The target was the replication activator protein Pra.

Target sequence: MRTIRVETSAATILLTEAPEPKVRDRQTGERATDTVSGEPLMTVGVVYIEDGESSLIKVTIPEGGIADGLALGSPVSLPGLIARPWESVFNGQQRHGIAYRAAAITPAAFPAAASGAAA

Starting binder sequence: NPEEKLKRLVLEAKDIVIEILKERGYEVEPGPLESTSSVAIIPLKGENFLVVILVIKDGDKYLYFILISPKKNQ

The predicted pose of the binder on its target:
Amino acid sequence: MRTIRVETSAATILLTEAPEPKVRDRQTGERATDTVSGEPLMTVGVVYIEDGESSLIKVTIPEGGIADGLALGSPVSLPGLIARPWESVFNGQQRHGIAYRAAAITPAAFPAAASGAAA
Amino acid sequence: NPEEKLKRLVLEAKDIVIEILKERGYEVEPGPLESTSSVAIIPLKGENFLVVILVIKDGDKYLYFILISPKKNQ
């Protein structure tokens, strides 16, 4: 299965969990690193809203891609957002999900309100 | 149970916001079935936007955000 690029121009994305170090091994606490750059990886939580539907997702971002000025509940952009569907078997149970990754997370402008509509 | 409390707070906030919107003359459409425990979406008939309610637990506090999100083009 190939990596899927996510088109975000029609989406509203809001920060729901502050960036945290991503661990590779919970037993040792070893941090995950980017396989190309070697950069430590971070996880952020966001809500992704498009077409009247919302999803709470976790996104992996290199530490250098975490912009200043991020605030909980504020709009953000996720340049280079990709999704990678996965499946596995764990203890005889089939599991699946979607892993999300982006090159960065940056503040975004609030969506423009219609004149007089937000009352 | 923190997750269940968060869901309750979101739904309570949704009910209040719907009442306010109706008082302001908006007609509320059915939203999606529950998609997350932190977010409520309120579509409005005839409008090009959704009202979004986001509740986030930050330590011992609960933060409430009321925002507008674009509706899909007709």

All structures and outcomes described here are computational predictions, and none has been tested experimentally.

## Step 1: Positions 38, 39 and 63

The binder mutations Ser38→Tyr, Val39→Leu and Leu63→Trp together ranked worse than the starting design. Ser38, in a loop, had only grazed target Leu56, while Val39 in the first strand had packed against target Val47, and Leu63 in the third against target Leu72. With all three enlarged, the binder could not be placed reliably. Crowding was plausible, but no single mutation could be blamed. The starting sequence remained the working design.

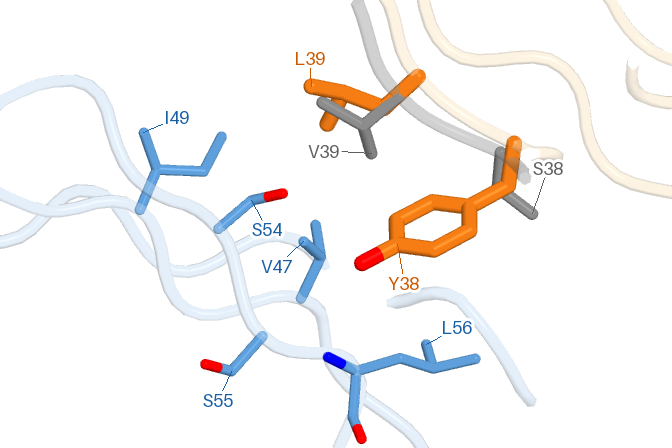
Val39→Leu and Ser38→Tyr near target Val47, Ser54 and Leu56, with old side chains in gray, new ones in orange and target residues in blue. Only one of the repeated predictions is pictured each time, with dashes for its possible hydrogen bonds; the description keeps to bonds found in a majority of the models.

## Step 2: Position 54

Leu54→Phe was predicted to be harmful and was dropped. From the binder's second strand, leucine had rested on target Leu14 and Thr16, whereas the variant had no dependable docked arrangement. Both side chains are hydrophobic, so the ring's size or shape was the likelier problem.

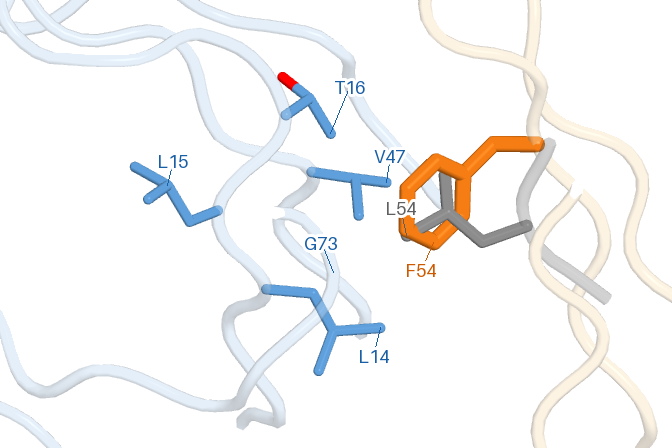
Leu54→Phe beside target Leu14, Thr16 and Val47.

## Step 3: Position 69

Ser69→Val left the ranking about the same and was not kept. This third-strand position exchanged a hydrogen bond to target Thr12 for packing against the same residue. Threonine offers both a hydroxyl and a methyl group, which may explain why either partner served.

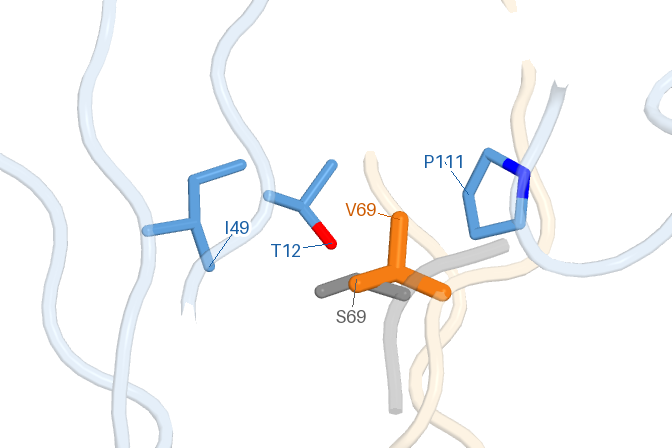
Ser69→Val with target Thr12, Ile49 and Pro111.

## Step 4: Positions 54, 68 and 70

Combining Leu54→Phe, Ile68→Leu and Pro70→His was expected to reduce affinity, so the working design stood. In the third strand, Ile68 and Pro70 had only brushed target Pro111, with Pro70 also near target Thr12. The variant's placement was uncertain. Phe54 had already ranked worse alone, and the added mutations did not rescue it.

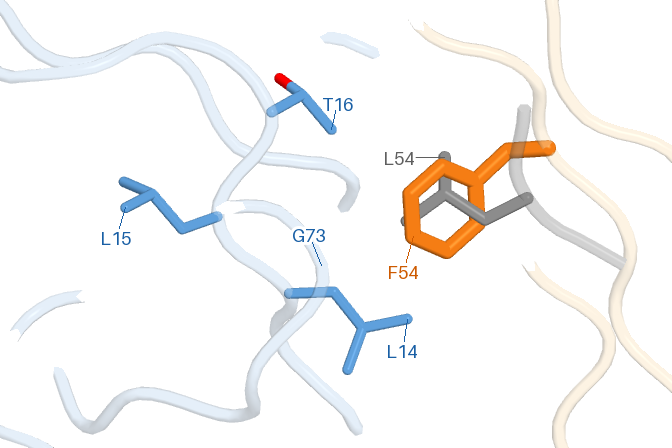
Leu54→Phe among target Leu14, Leu15, Thr16 and Gly73.

## Step 5: Positions 36, 39 and 65

A variant carrying Thr36→Met, Val39→Phe and Phe65→Tyr ranked worse and was set aside. Loop residue Thr36 had lain against target Ser55 and Leu56, Val39 against target Val47, and third-strand Phe65 against target Leu72 and Gly73. No trustworthy complex emerged. As in step 1, a larger residue at 39 accompanied a decline, though its effect was not isolated.

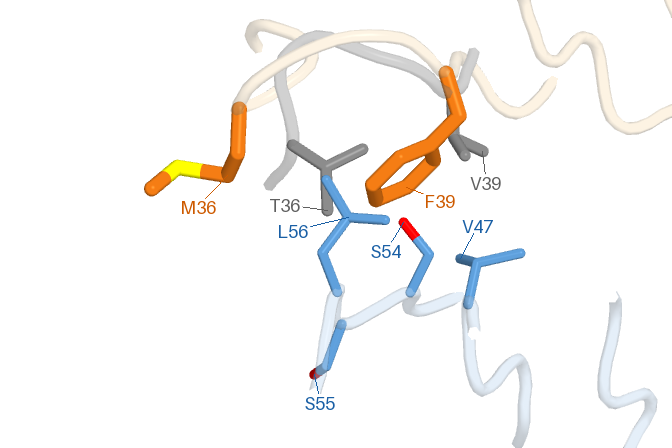
Val39→Phe and Thr36→Met, overlaid on the earlier design's pose, near target Val47, Ser55 and Leu56.

## Step 6: Position 39

Val39→Ala was expected to enhance affinity greatly, and the variant became the working design. Where valine had met target Val47, alanine sat against target Thr16 and Leu56, and the binder shifted. Its Glu34 gained a hydrogen bond to the backbone of target Leu56, Ser38 reached target Glu17, and Ile41 took over target Val47. Binder Ile41, Leu54 and Leu63 lost contact with target Glu53, Leu14 and Leu72, respectively. The smaller side chain probably let the binder settle more favorably against the target's strands.

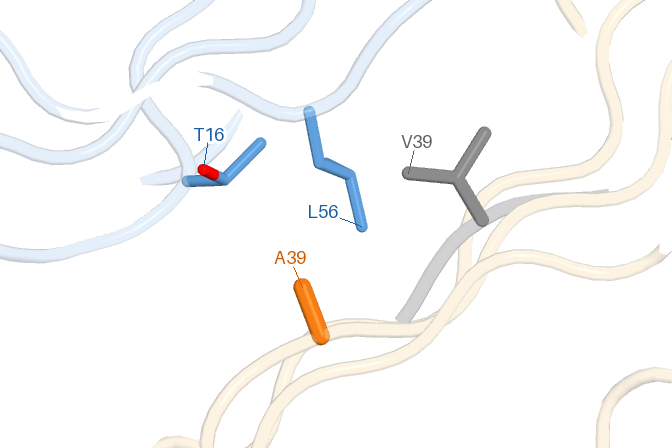
Val39→Ala at target Thr16 and Leu56, with the old binder superimposed on the new pose.

## Step 7: Positions 41, 50 and 52

Together, Ile41→Val, Leu50→Tyr and Val52→His were predicted to be helpful, and all three joined Ala39 in the working design. Val41, in the first strand, kept target Val47, Ser54 and Leu56 but gave up Ser55. In the second strand, Tyr50 covered target Asp51 and Gly52 instead of Gly52 and Glu53, while His52 retained target Ile49 and added Gly52.

Elsewhere, binder Thr36 gained packing with target Leu56 and binder Leu54 with target Val47, although binder Lys45 lost a salt bridge to target Glu53. Flat rings with polar groups may suit the target's Asp51–Gly52 loop, where glycine leaves the backbone accessible, but the credit belonged to the set.

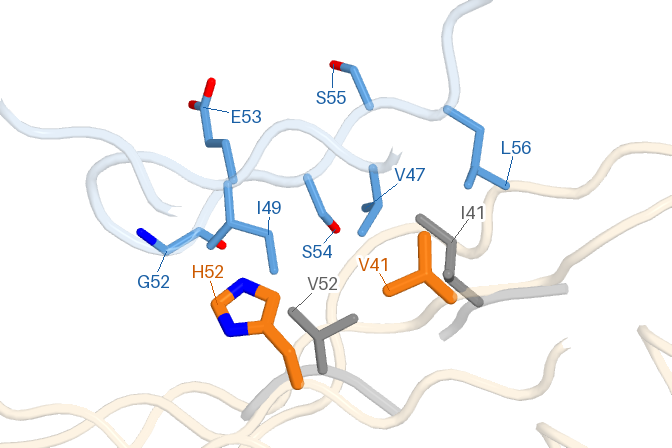
Ile41→Val and Val52→His facing target Val47, Ile49, Gly52, Ser54 and Leu56.

## Step 8: Position 38

On its own, Ser38→Tyr ranked far worse than the working design and was rejected. Serine had by now been both packing against and hydrogen bonding to target Glu17; with tyrosine, no convincing binding mode was found. Tyrosine also has a hydroxyl, but its rigid ring probably could not fit while preserving that interaction.

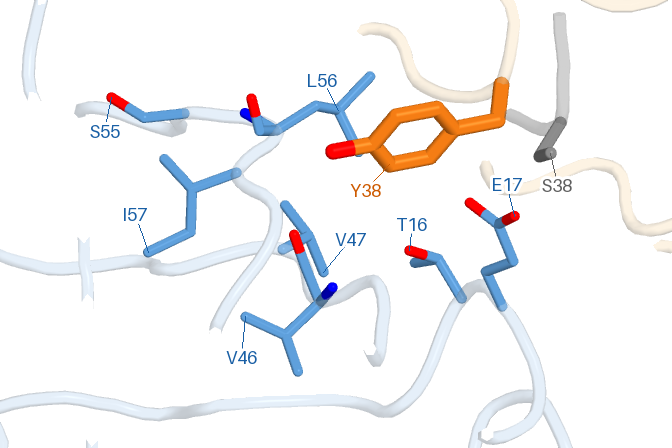
Ser38→Tyr, overlaid on the earlier design's pose, near target Thr16, Glu17 and Leu56.

## Step 9: Position 11

Leu11→Glu was predicted to be harmless, but offered no gain and was not adopted. Neither side chain at this position in the binder's helix made lasting contact with the target, consistent with the lack of effect.

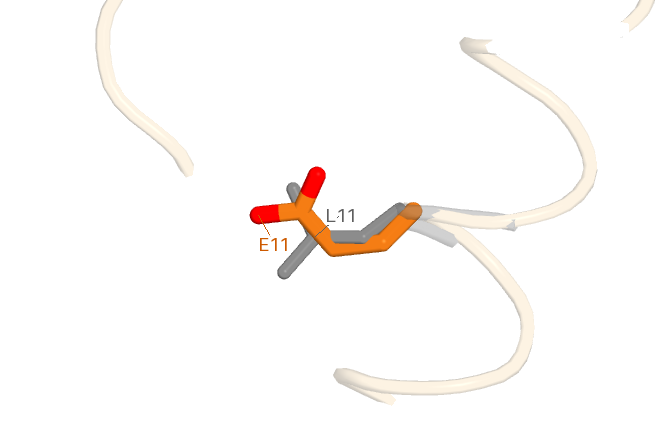
Leu11→Glu, with no target residue near enough to show.

## Step 10: Position 65

Expected affinity was about unchanged by Phe65→Leu, and phenylalanine stayed. Both residues lay against target Gly73, suggesting that this contact did not require an aromatic ring.

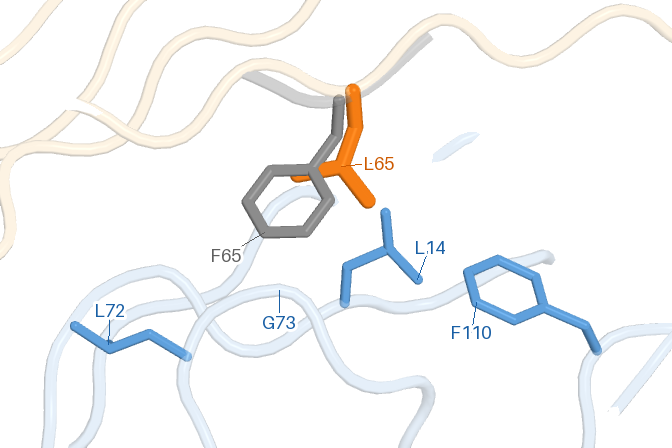
Phe65→Leu near target Leu14, Leu72, Gly73 and Phe110.

## Step 11: Position 8

Arg8→Lys ranked about level with the working design and was not carried forward. The swap preserved a positive charge on the helix, and neither residue engaged the target consistently.

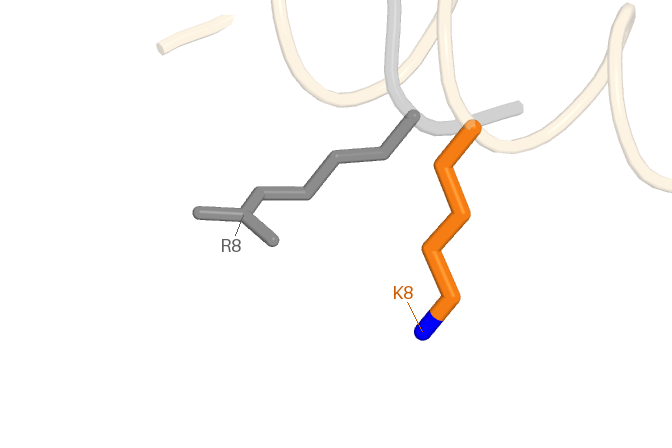
Arg8→Lys, too far from the target for any of its residues to appear.

## Step 12: Position 35

Ser35→Asp was predicted to be harmless, and the working design stayed as it was. Both loop residues merely skimmed target Leu56. Binder Glu34 picked up packing against target Ser55, without evident benefit.

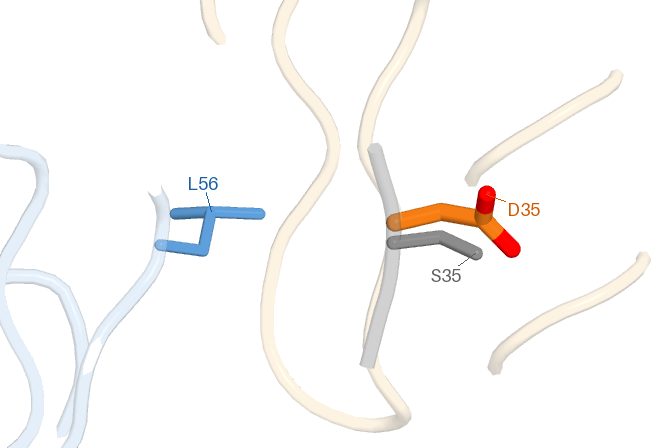
Ser35→Asp next to target Leu56.

## Step 13: Positions 35, 50 and 72

The combination of Ser35→Trp, Tyr50→Leu and Lys72→Leu was predicted to be harmful and was discarded. Trp35, like serine, hardly reached target Leu56, and loop position 72 lost its faint contact with target Ala10 and Asp51. Leu50 kept target Gly52 but let go of Asp51, while binder His52 lost target Gly52. Thinner coverage of that target loop was a reasonable explanation, in line with step 7, although Tyr50 was not tested alone.

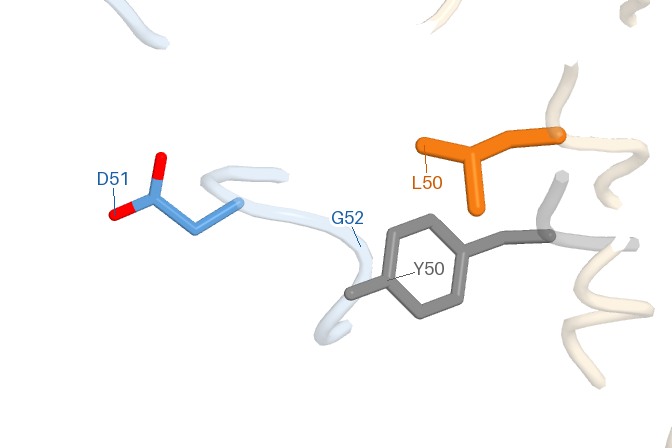
Tyr50→Leu beside target Asp51 and Gly52.

## Step 14: Position 38

With Ser38→Arg the design ranked about the same, so serine was retained. Arginine still packed against target Glu17 and replaced serine's hydrogen bond with salt bridges to target Glu17 and Glu20. Size alone therefore seemed not to explain step 8: a flexible, positive side chain could adapt to this acidic patch. The costs of ordering and desolvating it may have offset the new bridges.

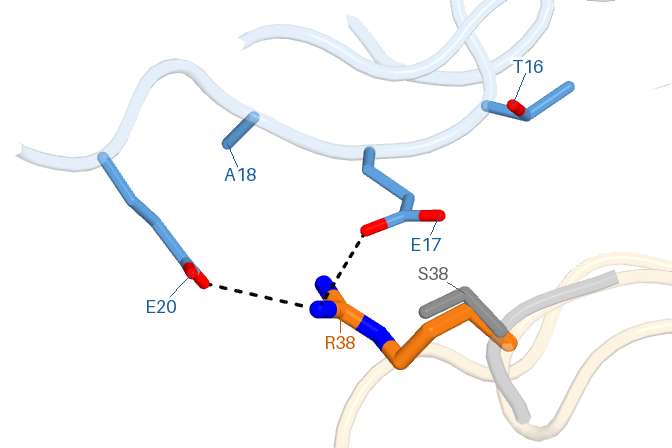
Ser38→Arg with target Thr16, Glu17 and Glu20.

## Step 15: Position 45

Lys45→Arg was expected to leave affinity much as it was, and was not taken up. Lysine, in the first strand, had no stable target partner. Arginine donated a hydrogen bond to the backbone of target Gly52, and binder His52 gained contact with target Glu53. The contacts did not explain why these additions brought no advantage.

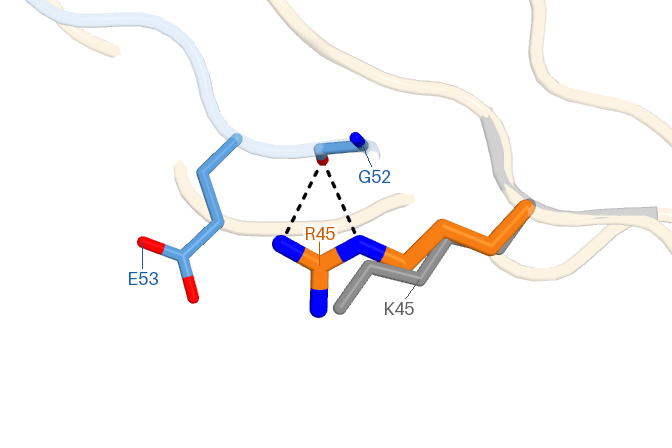
Lys45→Arg near target Gly52 and Glu53.

## Step 16: Positions 40, 43 and 52

Ala40→Ile, Pro43→Ile and His52→Arg jointly ranked far worse, and none was kept. In the first strand, Ile40 remained marginal to target Leu56, while Ile43 packed against target Gly52, which proline had only grazed. Arg52 held target Ile49, stopped packing against Gly52, and formed hydrogen bonds to target Ser54 and the backbone of Asp51 and Glu53. Binder Glu34 and Lys72 also gained contacts.

However, binder Val41 and Leu54 both lost target Val47. The new polar interactions may have been poor compensation for that hydrophobic packing, though the responsible mutation could not be identified.

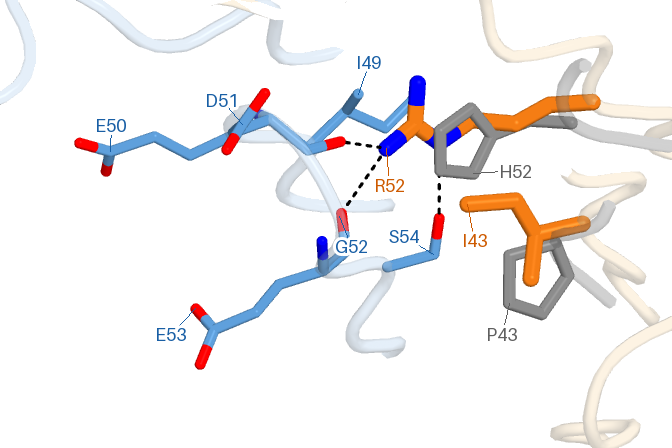
His52→Arg and Pro43→Ile along target residues Ile49 to Ser54.

## Step 17: Position 54

Leu54→Lys was predicted to be very harmful, and leucine stayed. It had packed against target Thr16 and Val47, whereas the lysine variant could not be docked with confidence. Burying a charge against this largely nonpolar patch was probably costly. Together with step 2, this suggested that both shape and hydrophobicity mattered here.

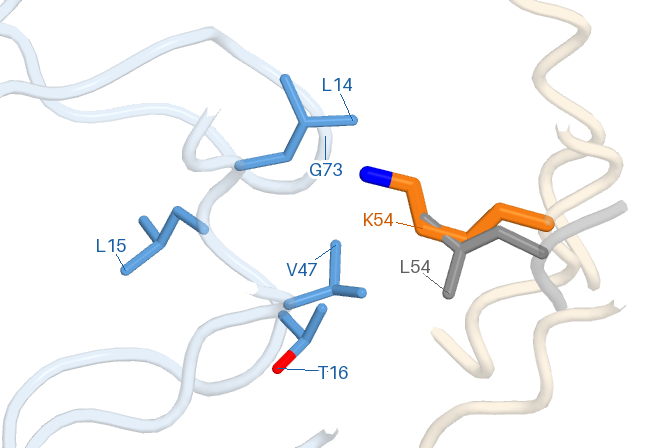
Leu54→Lys facing target Leu14, Thr16 and Val47.

## Step 18: Position 56

Ile56→His was expected to reduce affinity sharply and was rejected. From the second strand, isoleucine had spanned target Thr16 and Leu72. Histidine kept Leu72 but traded Thr16 for Gly73, while binder Phe65 switched from target Gly73 to Leu14. A flat, polar ring apparently could not replace the branched hydrocarbon between the target's strand and loop.

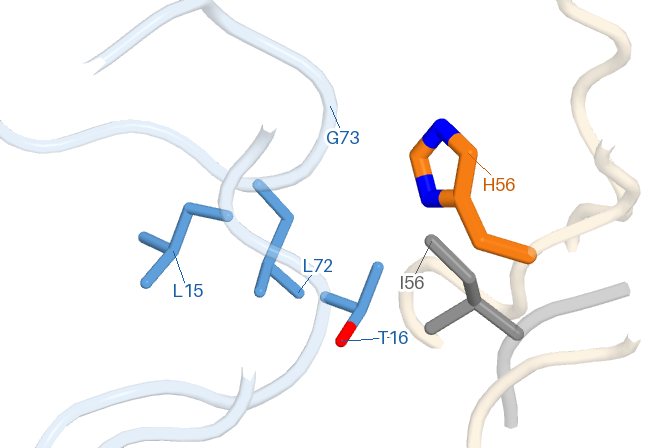
Ile56→His among target Thr16, Leu72 and Gly73.

## The resulting design and the target's preferences

The best design came from step 7. It carried Val39→Ala, Ile41→Val, Leu50→Tyr and Val52→His, ranked far better than the start, and had a confidently predicted interface.

Final binder sequence: NPEEKLKRLVLEAKDIVIEILKERGYEVEPGPLESTSSAAVIPLKGENFYVHILVIKDGDKYLYFILISPKKNQ

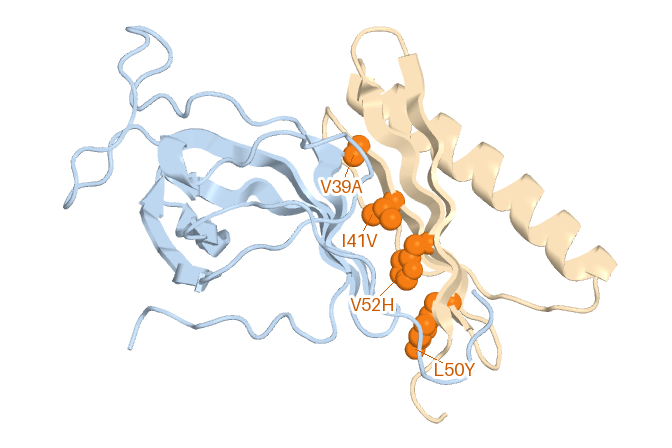
The final complex, with the target in pale blue, the binder in pale orange and side chains that differ from the start as orange spheres.

The predictions favored a compact, aliphatic center on the binder: Ala39 against target Thr16 and Leu56, Val41 and Leu54 on target Val47, and Ile56 between target Thr16 and Leu72. A small residue at 39 gave the only gain traceable to a single mutation. Tyr50 and His52 over the target's Asp51–Gly52 loop were favored as a set with Val41.

Around this center, binder position 38 accepted serine or arginine as a partner for target Glu17, and position 65 accepted phenylalanine or leucine at target Gly73. In the final model, binder Glu34 and Thr36 engaged target Leu56, and binder Asp58 and Leu63 touched target Leu72, but none of these was varied alone.

The predictions argued against tyrosine at binder position 38, phenylalanine or lysine at 54, histidine at 56 and, less directly, bulky residues at 39. Extra polar contacts at the rim brought no gain in themselves, so the favored priority was to keep position 39 small and preserve the packing around target Thr16, Val47 and Leu56.